Mutations in a minibinder against a TscA family antitoxin from Mammaliicoccus lentus

The surface covered by the binder had two main parts: an exposed strand edge around target Val92 to Leu95, and a helical face bearing target Trp117, Asn120, Tyr121 and Glu124. Acidic target residues, including Asp17, Glu74, Glu103 and Glu116, lay around them. The target was a TscA family antitoxin of a type II toxin-antitoxin system from Mammaliicoccus lentus. All structures and outcomes described here were model predictions, and none was measured experimentally.

Target sequence: MDKHLKMKVSRVTEHLDKVVTNIEDCRTHYNIVTELGVTTEQYLEKVIQYISTSLRNVYFELEHESDDYQVINEVLKVLGTSLENKKESYQVTVLDVDGQHDEIESREQFLCGILEWAFNYIIENIDLEDYTECTS

Starting binder sequence: MSLSIFLDRRGRIVAVVRSRRVLERVKRLLLRLVKEFRFRVRIFDDPDDGERFRVVVYDIESEEDYETVRIRLRSLQ

This is the structural model for those sequences.
């Protein structure tokens, strides 16, 4: 993708990084909820909506056969599904030394996982750190 | 296509599995490995498809163990 699109995606990943970092740091997580006056679930849904809109703007400018298009398309599908599939709880299969068992995660935990996945999927599969080509 | 593996920023192995048959093979492998390397695994079903699974391997104690687990997972690709 060209430089201006990489900059847009890079700004999206910076936002995702801040959200994911705050969620993983339990001590700062509550500050976001308190300052905005919303539930954590509501906040995370708003973040997903914002990220989806921002990525859609990039998506419509990408070549349809490109690897970057496919990566962005996959992220948009997962983000959209996360908003449409509202449940109070989600079953998670866990494997550990004691074998296989199930755990339940809340929608808040589910959305956190989706955002963390989206961040990591983008940075692993799109080259955002090579701006040297942009000077040409 | 049925199994994609990448590393996340937190040092966890993430696999996207698009076949229940392949998922069962991944589960059997990881159940053997957790006893040896004492890591944990979480497997998330895609609620809309039922044929897409996200597998996250975390709490790997050392970089050497991490690479061993990653190589073993790649053997299923």
């Amino acid at each position: 993708m060209d430089k201006h699109l990489k900059m847009k995606v890079s700004r999206v990943t910076e936002h995702l990084d801040k959200v994911v970092t705050n969620i993983e740091d339990c001590r700062t997580h509550y500050n976001i909820v308190t300052e905005l006056g919303v539930t954590t679930e509501q906040y995370l849904e708003k973040v997903i909506q914002y990220i989806s809109t921002s990525l859609r703007n990039v998506y419509f400018e990408l070549e349809h056969e490109s690897d970057d298009y496919q990566v962005i398309n996959e992220v948009l599908k997962v983000l959209g599904t996360s908003l449409e599939n509202k449940k109070e709880s989600y079953q998670v299969t866990v494997l550990d030394v004691d074998g296989q068992h199930d755990e339940i995660e809340s929608r808040e935990q589910f959305l956190c996982g989706i955002l963390e996945w989206a961040f990591n999927y983008i940075i692993e599969n799109i080259d955002l750190e090579d701006y040297t080509e942009c000077t040409s | 296509m049925s199994l994609s593996i990448f590393l996340d920023r937190r040092g966890r192995i993430v696999a996207v599995v698009r076949s229940r048959r392949v998922l069962e093979r991944v589960k059997r492998l990881l159940l053997r490995l957790v006893k040896e390397f004492r890591f944990r695994v979480r497997i998330f079903d895609d609620p809309d498809d039922g044929e897409r699974f996200r597998v996250v391997v975390y709490d790997i104690e050392s970089e050497e163990d991490y690479e061993t687990v990653r190589i073993r997972l790649r053997s299923l690709q």

The 77-residue binder paired its third strand with the target's strand edge, while its helix rested against target Leu95 and the adjoining loop. Its first and fourth strands met the helical face. Each design was made from, and compared with, the best design so far, called the template.

(1) Lys27Val + Val41Ala was predicted to weaken binding, and the starting sequence remained the template. In the binder's helix, Val27 exchanged the lysine's hydrogen bond to target Gln100 for packing against target Leu95. In the third strand, Ala41 kept both the backbone hydrogen bond and the packing with that leucine. The effects of the two mutations were not separated here.

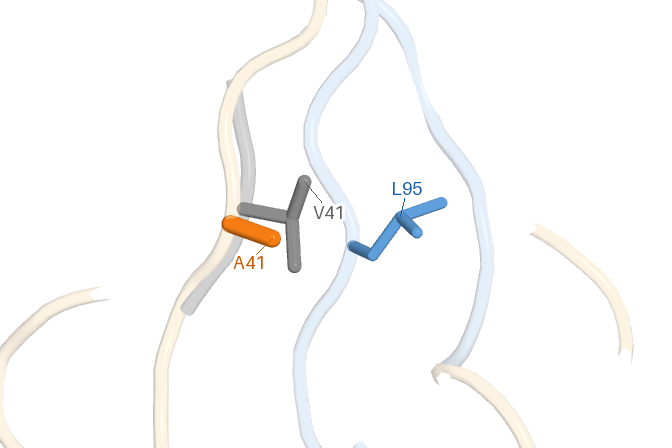
Val41Ala beside target Leu95, with the old side chain in gray, the new one in orange and the target in blue. In every panel, a dashed line is a polar contact in that particular model; only those that persist from model to model count as bonds in the text.

(2) Val14Trp + Val41Ala + Asp45Glu was predicted to improve binding and became the template. On the second strand, Val14 had only grazed target Trp117, whereas the larger indole lay against both Trp117 and Glu116. Loop residue Asp45 had lacked a steady partner; Glu45 packed against target Gln91, paired with its backbone and hydrogen-bonded to target Thr93. Ala41 kept its contacts, although binder Arg9 lost a backbone hydrogen bond to target Asn120. Added burial and longer strand pairing were both plausible contributors.

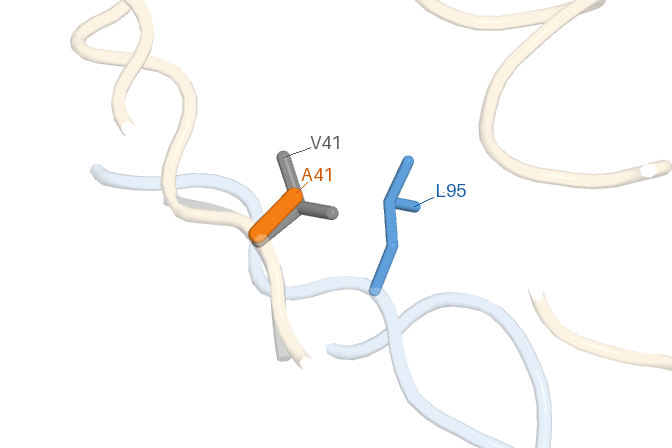
Val41Ala shown with target Leu95.

(3) For Arg12Pro + Val34Tyr + Arg52Tyr, the prediction was severely impaired binding, and the template stood. Binder Arg12 and Arg52 had formed salt bridges with target Glu116 and Glu74, respectively, and helix residue Val34 had touched target Asp96. The mutant could not be placed reliably, so its contacts were unknown. Lost charge pairs, a proline disrupting the second strand or the bulk of Tyr34 could each have contributed.

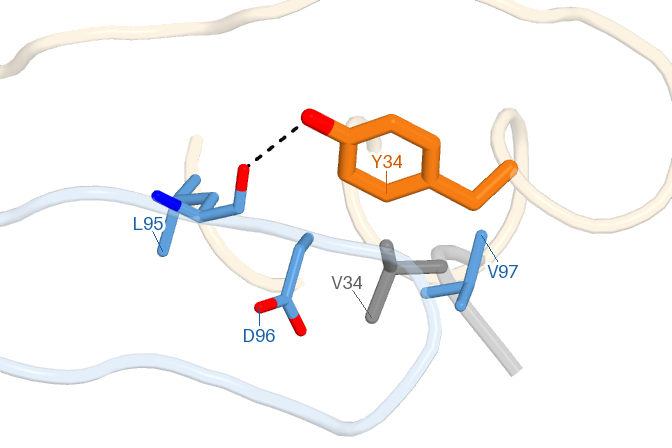
Val34Tyr shown with target Leu95, Asp96 and Val97.

(4) Phe6Tyr alone was predicted to weaken binding and was not kept. This first-strand phenylalanine had rested against target Trp117, Asn120, Tyr121 and Glu124. Tyrosine retained the last three contacts and hydrogen-bonded to Trp117, while binder Phe44 lost contact with target Glu105. The new bond may not have repaid the cost of taking a hydroxyl group out of water.

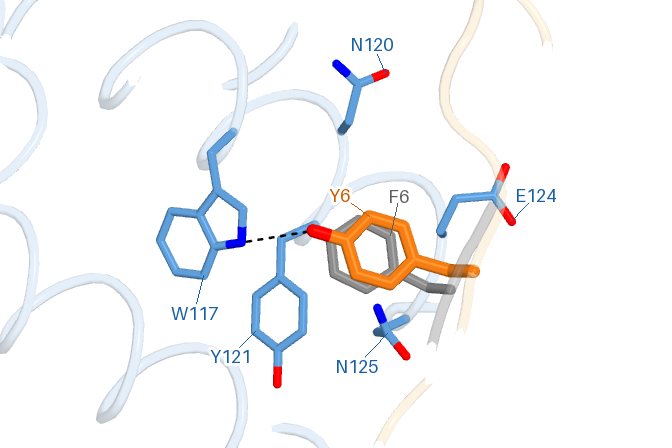
Phe6Tyr among target Trp117, Asn120, Tyr121 and Glu124.

(5) Phe6Leu + Asp48Tyr was predicted to impair binding greatly and was discarded. Leu6 still reached target Tyr121 and Glu124 but no longer Trp117 or Asn120. In the loop after the third strand, Tyr48 packed against target Thr81, which the aspartate had scarcely reached. Loss of the broad, flat ring at binder position 6 was a reasonable explanation, though Tyr48 could have shared responsibility.

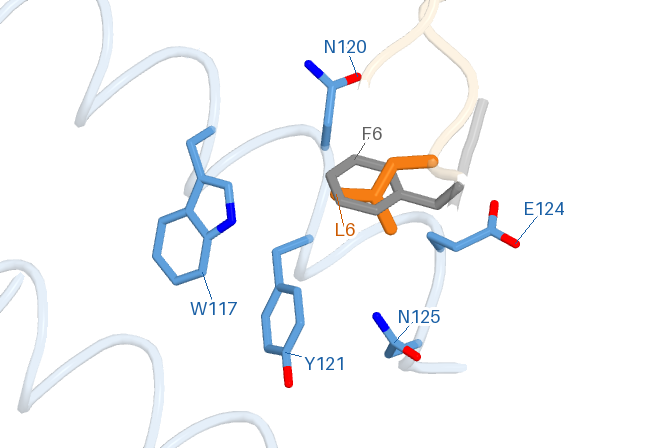
Phe6Leu among target Trp117, Asn120, Tyr121 and Glu124.

(6) Asp48Pro strengthened predicted binding and was carried forward. The aspartate had made only glancing contact with target Val78, Thr81 and Ile114, whereas proline settled against target Thr81, Ser82, Phe110 and Ile114. This partly hydrophobic patch probably suited a compact nonpolar ring better than a carboxylate. Proline also restricts backbone motion and may have steadied the loop.

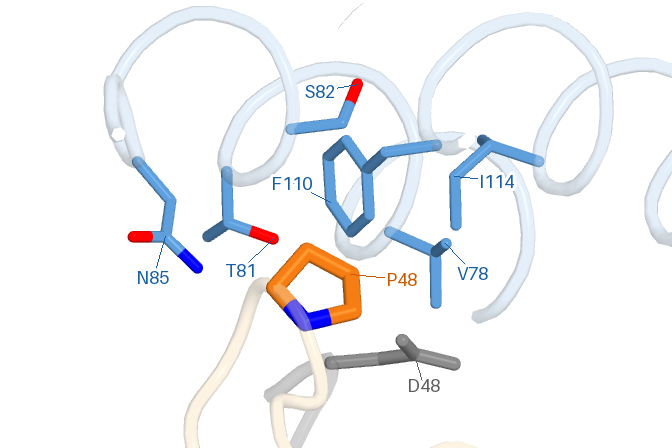
Asp48Pro with target Val78, Thr81, Ser82, Asn85, Phe110 and Ile114.

(7) With Leu7Val + Arg9Pro, predicted binding was essentially unchanged, and the template was retained. First-strand position 7 only brushed target Glu124 with either side chain. In the following loop, Pro9 gave up the arginine's salt bridge to target Asp17 and its contact with target Phe119, touching target Ile123 instead. That salt bridge appeared dispensable, unless the other changes had compensated for it.

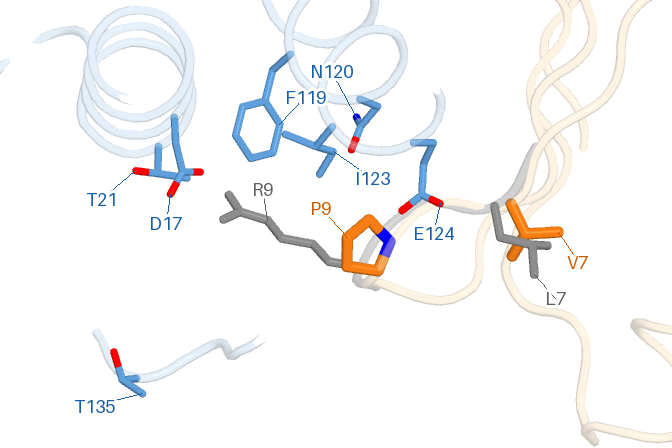
Leu7Val + Arg9Pro with target residues including Asp17, Phe119, Ile123 and Glu124.

(8) Lys27Val, now on its own, was predicted to impair binding and was rejected. In this template the lysine lay at the fringe of target Thr93 and Leu95, without its earlier hydrogen bond. Valine packed against Leu95, but binder Trp14 lost its contact with target Glu116. The local contacts did not explain the result; valine's low preference for helices was one possible cause.

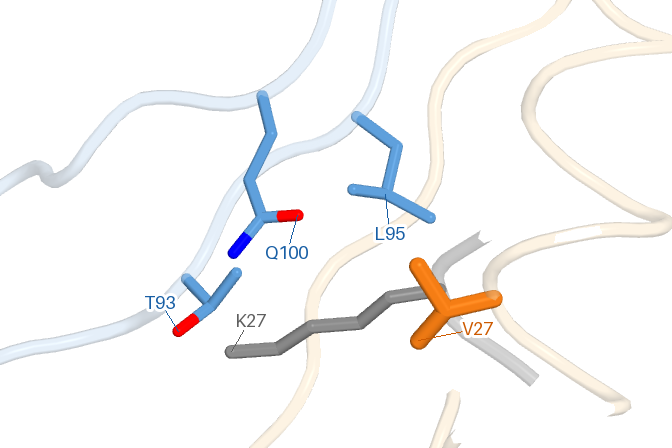
Lys27Val near target Thr93, Leu95 and Gln100.

(9) Leu7Val + Ala15Leu was predicted to strengthen binding, and both mutations entered the template. Val7 remained marginal to target Glu124, and second-strand position 15 had no steady target contact before or after. Elsewhere, binder Arg54 gained packing against target Ile114. Direct contacts of the mutated residues could not account for the gain, which may have arisen from packing within the binder.

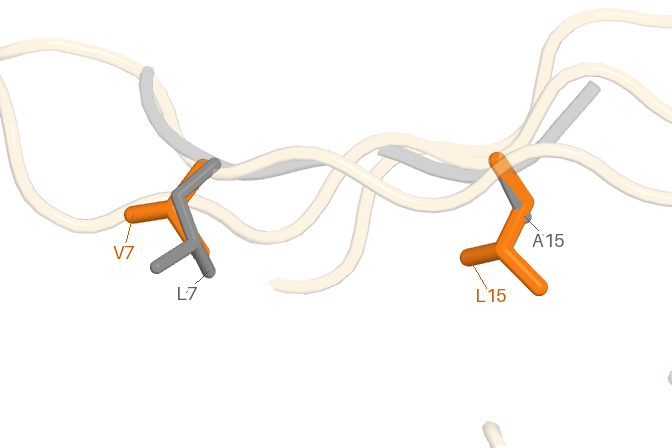
Leu7Val + Ala15Leu, with no target residue close enough to be drawn.

(10) Phe6Ile + Arg40Tyr + Asp46Thr was predicted to weaken binding sharply and was set aside. Ile6 lost the contact with target Tyr121, while third-strand Tyr40 gained one with target Asp96. Loop residue Asp46 had formed a salt bridge with target Lys87, packed against target Tyr90 and Gln91, and hydrogen-bonded to the Gln91 backbone. Thr46 replaced all of this with a contact to target Val78. The losses at binder positions 6 and 46 were both credible causes.

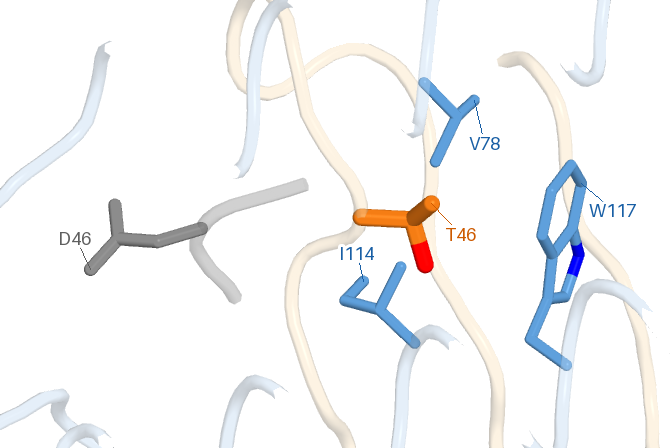
Asp46Thr with target Val78, Ile114 and Trp117, the old binder laid onto the new pose.

(11) Val7Lys made no appreciable difference to predicted binding, so Val7 stayed. Like valine, lysine only skirted target Glu124, and no salt bridge formed despite their opposite charges. This first-strand position seemed too peripheral for the added charge to matter.

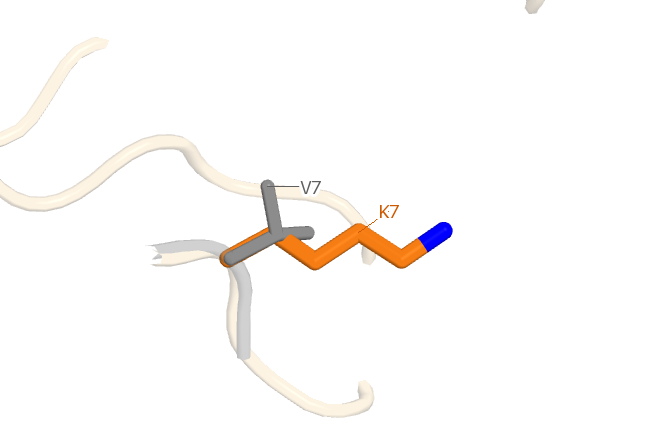
Val7Lys, with no target residue near enough to be shown.

(12) Ile43Thr was predicted to impair binding and was not adopted. Within the paired third strand, Thr43 kept the backbone hydrogen bond to target Thr93 but lost the isoleucine's packing against target Thr93 and Leu95. Nearby, binder Arg42 lost a salt bridge to target Glu105, and binder Glu45 its backbone pairing with target Gln91. A polar side chain beside the target leucine may have unsettled this stretch.

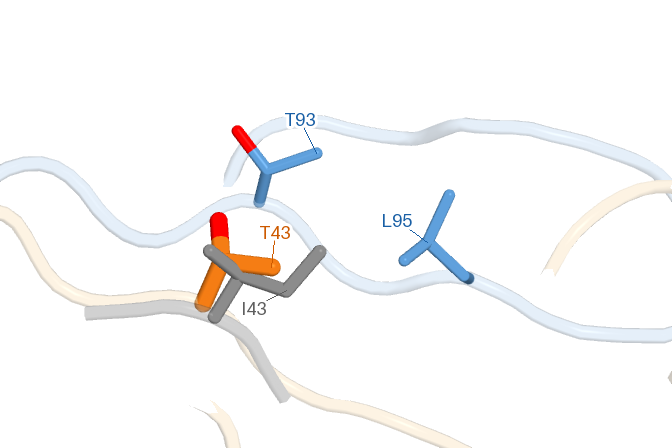
Ile43Thr beside target Thr93 and Leu95.

(13) Much weaker binding was predicted for Arg18Gln + Arg38Phe + Arg40Tyr, leaving the template in place. Loop residue Arg18 had formed a salt bridge with target Glu74 and a hydrogen bond with target Tyr121; Gln18 held neither. Phe38 touched target Val97 as the arginine had, and Tyr40 met target Asp96. Binder Phe6, Asp8 and Val16 also lost contacts on the helical face. Removing three positive charges against an acidic target was probably unfavorable, although no single mutation was isolated.

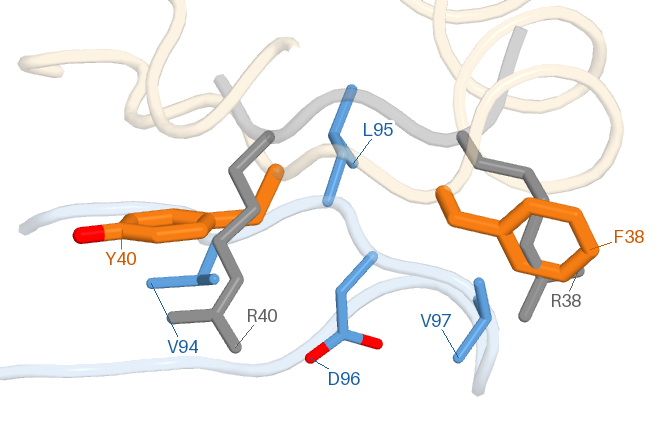
Arg38Phe + Arg40Tyr with target Val94, Leu95, Asp96 and Val97.

(14) Phe39His + Ile43Met + Phe44Trp was predicted to impair binding severely and was dropped. Loop position 39 stayed at the margin of target Leu95 to Val97. Met43 preserved the backbone bond to target Thr93 without the isoleucine's packing, and Trp44 kept target Val92 but lost Glu105. Binder Ala41 and Arg42 also lost packing along the target strand, suggesting that the new side chains together fitted its edge less closely.

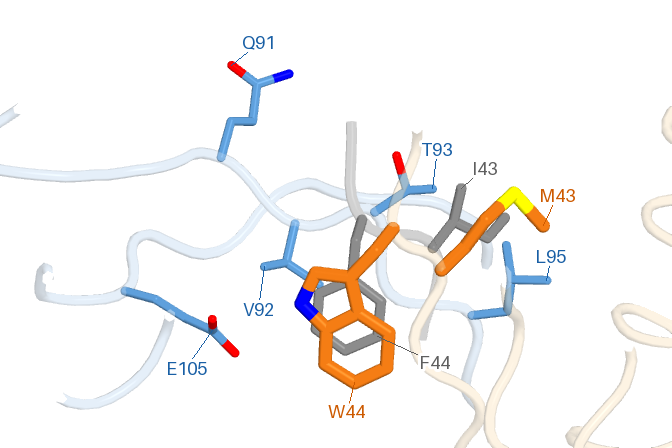
Ile43Met + Phe44Trp with target Gln91, Val92, Thr93, Leu95 and Glu105.

(15) Phe6Trp + Arg9Gln + Ala41Lys greatly weakened predicted binding and was not kept. No dependable arrangement of the complex emerged. In the template, Phe6 had lain on the helical face, Arg9 had paired with target Asp17, and Ala41 had sat against target Leu95. An oversized ring at position 6 or a long charged side chain at position 41 might have obstructed the fit, but there were no new contacts to judge by.

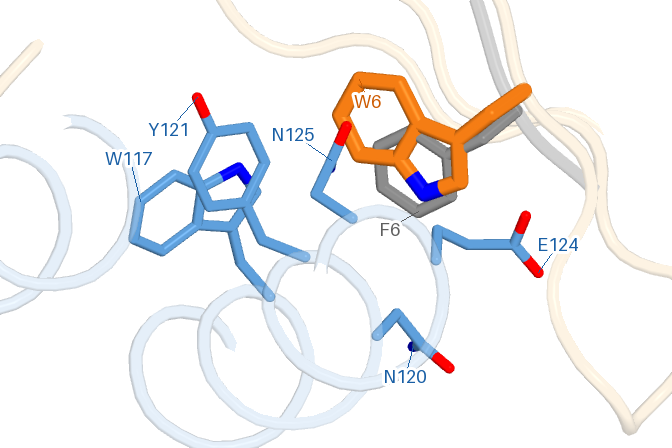
Phe6Trp shown with target Trp117, Asn120, Tyr121 and Glu124.

(16) Arg9Lys was predicted to leave binding about the same, and the template kept its arginine. Arg9 had bridged to target Asp17 and packed against target Phe119 and Ile123, whereas Lys9 merely grazed target Glu124. Together with design 7, this suggested that the arginine's contacts contributed little overall, as is often true of exposed salt bridges.

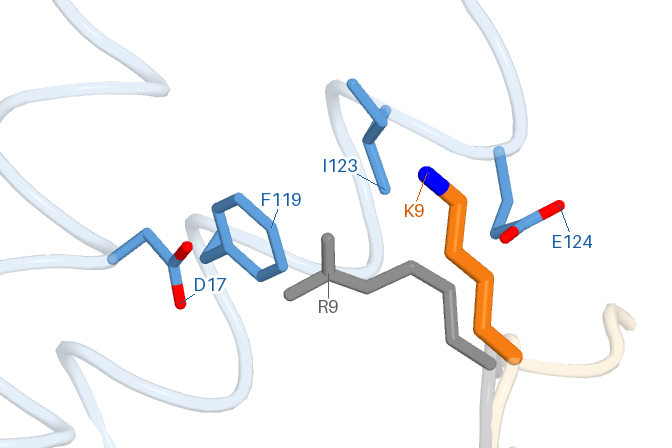
Arg9Lys with target Asp17, Phe119, Ile123 and Glu124.

(17) Ile43Val had a roughly neutral effect on predicted binding and did not replace the template. Valine maintained the backbone hydrogen bond to target Thr93 but, like threonine, lost the packing against target Thr93 and Leu95. Because valine and threonine are similar in shape, the penalty in design 12 more likely reflected polarity than reduced size.

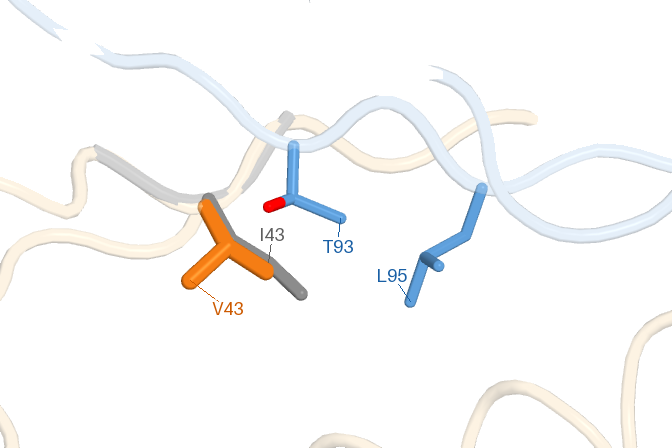
Ile43Val beside target Thr93 and Leu95.

The best design overall was design 9, which carried Leu7Val + Val14Trp + Ala15Leu + Val41Ala + Asp45Glu + Asp48Pro relative to the start. These mutations together were predicted to strengthen binding greatly, and the interface was modelled with confidence.

Final binder sequence: MSLSIFVDRRGRIWLVVRSRRVLERVKRLLLRLVKEFRFRARIFEDPPDGERFRVVVYDIESEEDYETVRIRLRSLQ

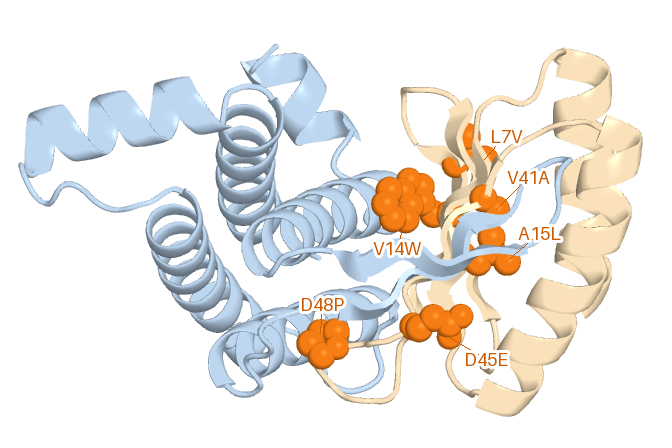
The final complex, with the target in pale blue, the binder in pale orange and side chains that differ from the start as orange spheres.

Along the strand edge, the predictions favored backbone pairing of binder positions 41, 43 and 45 with target Leu95, Thr93 and Gln91, respectively. Alanine sufficed at 41, either isoleucine or valine suited 43, and Glu45 accompanied the longer pairing. On the target helices, they favored phenylalanine at binder position 6 and proline at 48. Binder Trp14 covered target Trp117, although it, like Glu45 and Leu15, was only tested in combination. The best design also kept binder Arg12, Arg18, Arg42 and Arg52 opposite target glutamates, and binder Asp46 opposite target Lys87, while binder positions 7 and 9 tolerated change.

In the binder, the predictions disfavored a hydroxyl at position 6 or 43 and valine at helix position 27. They also ran strongly against combinations that replaced Phe6, removed several arginines facing this acidic target, or put methionine and tryptophan into the paired strand.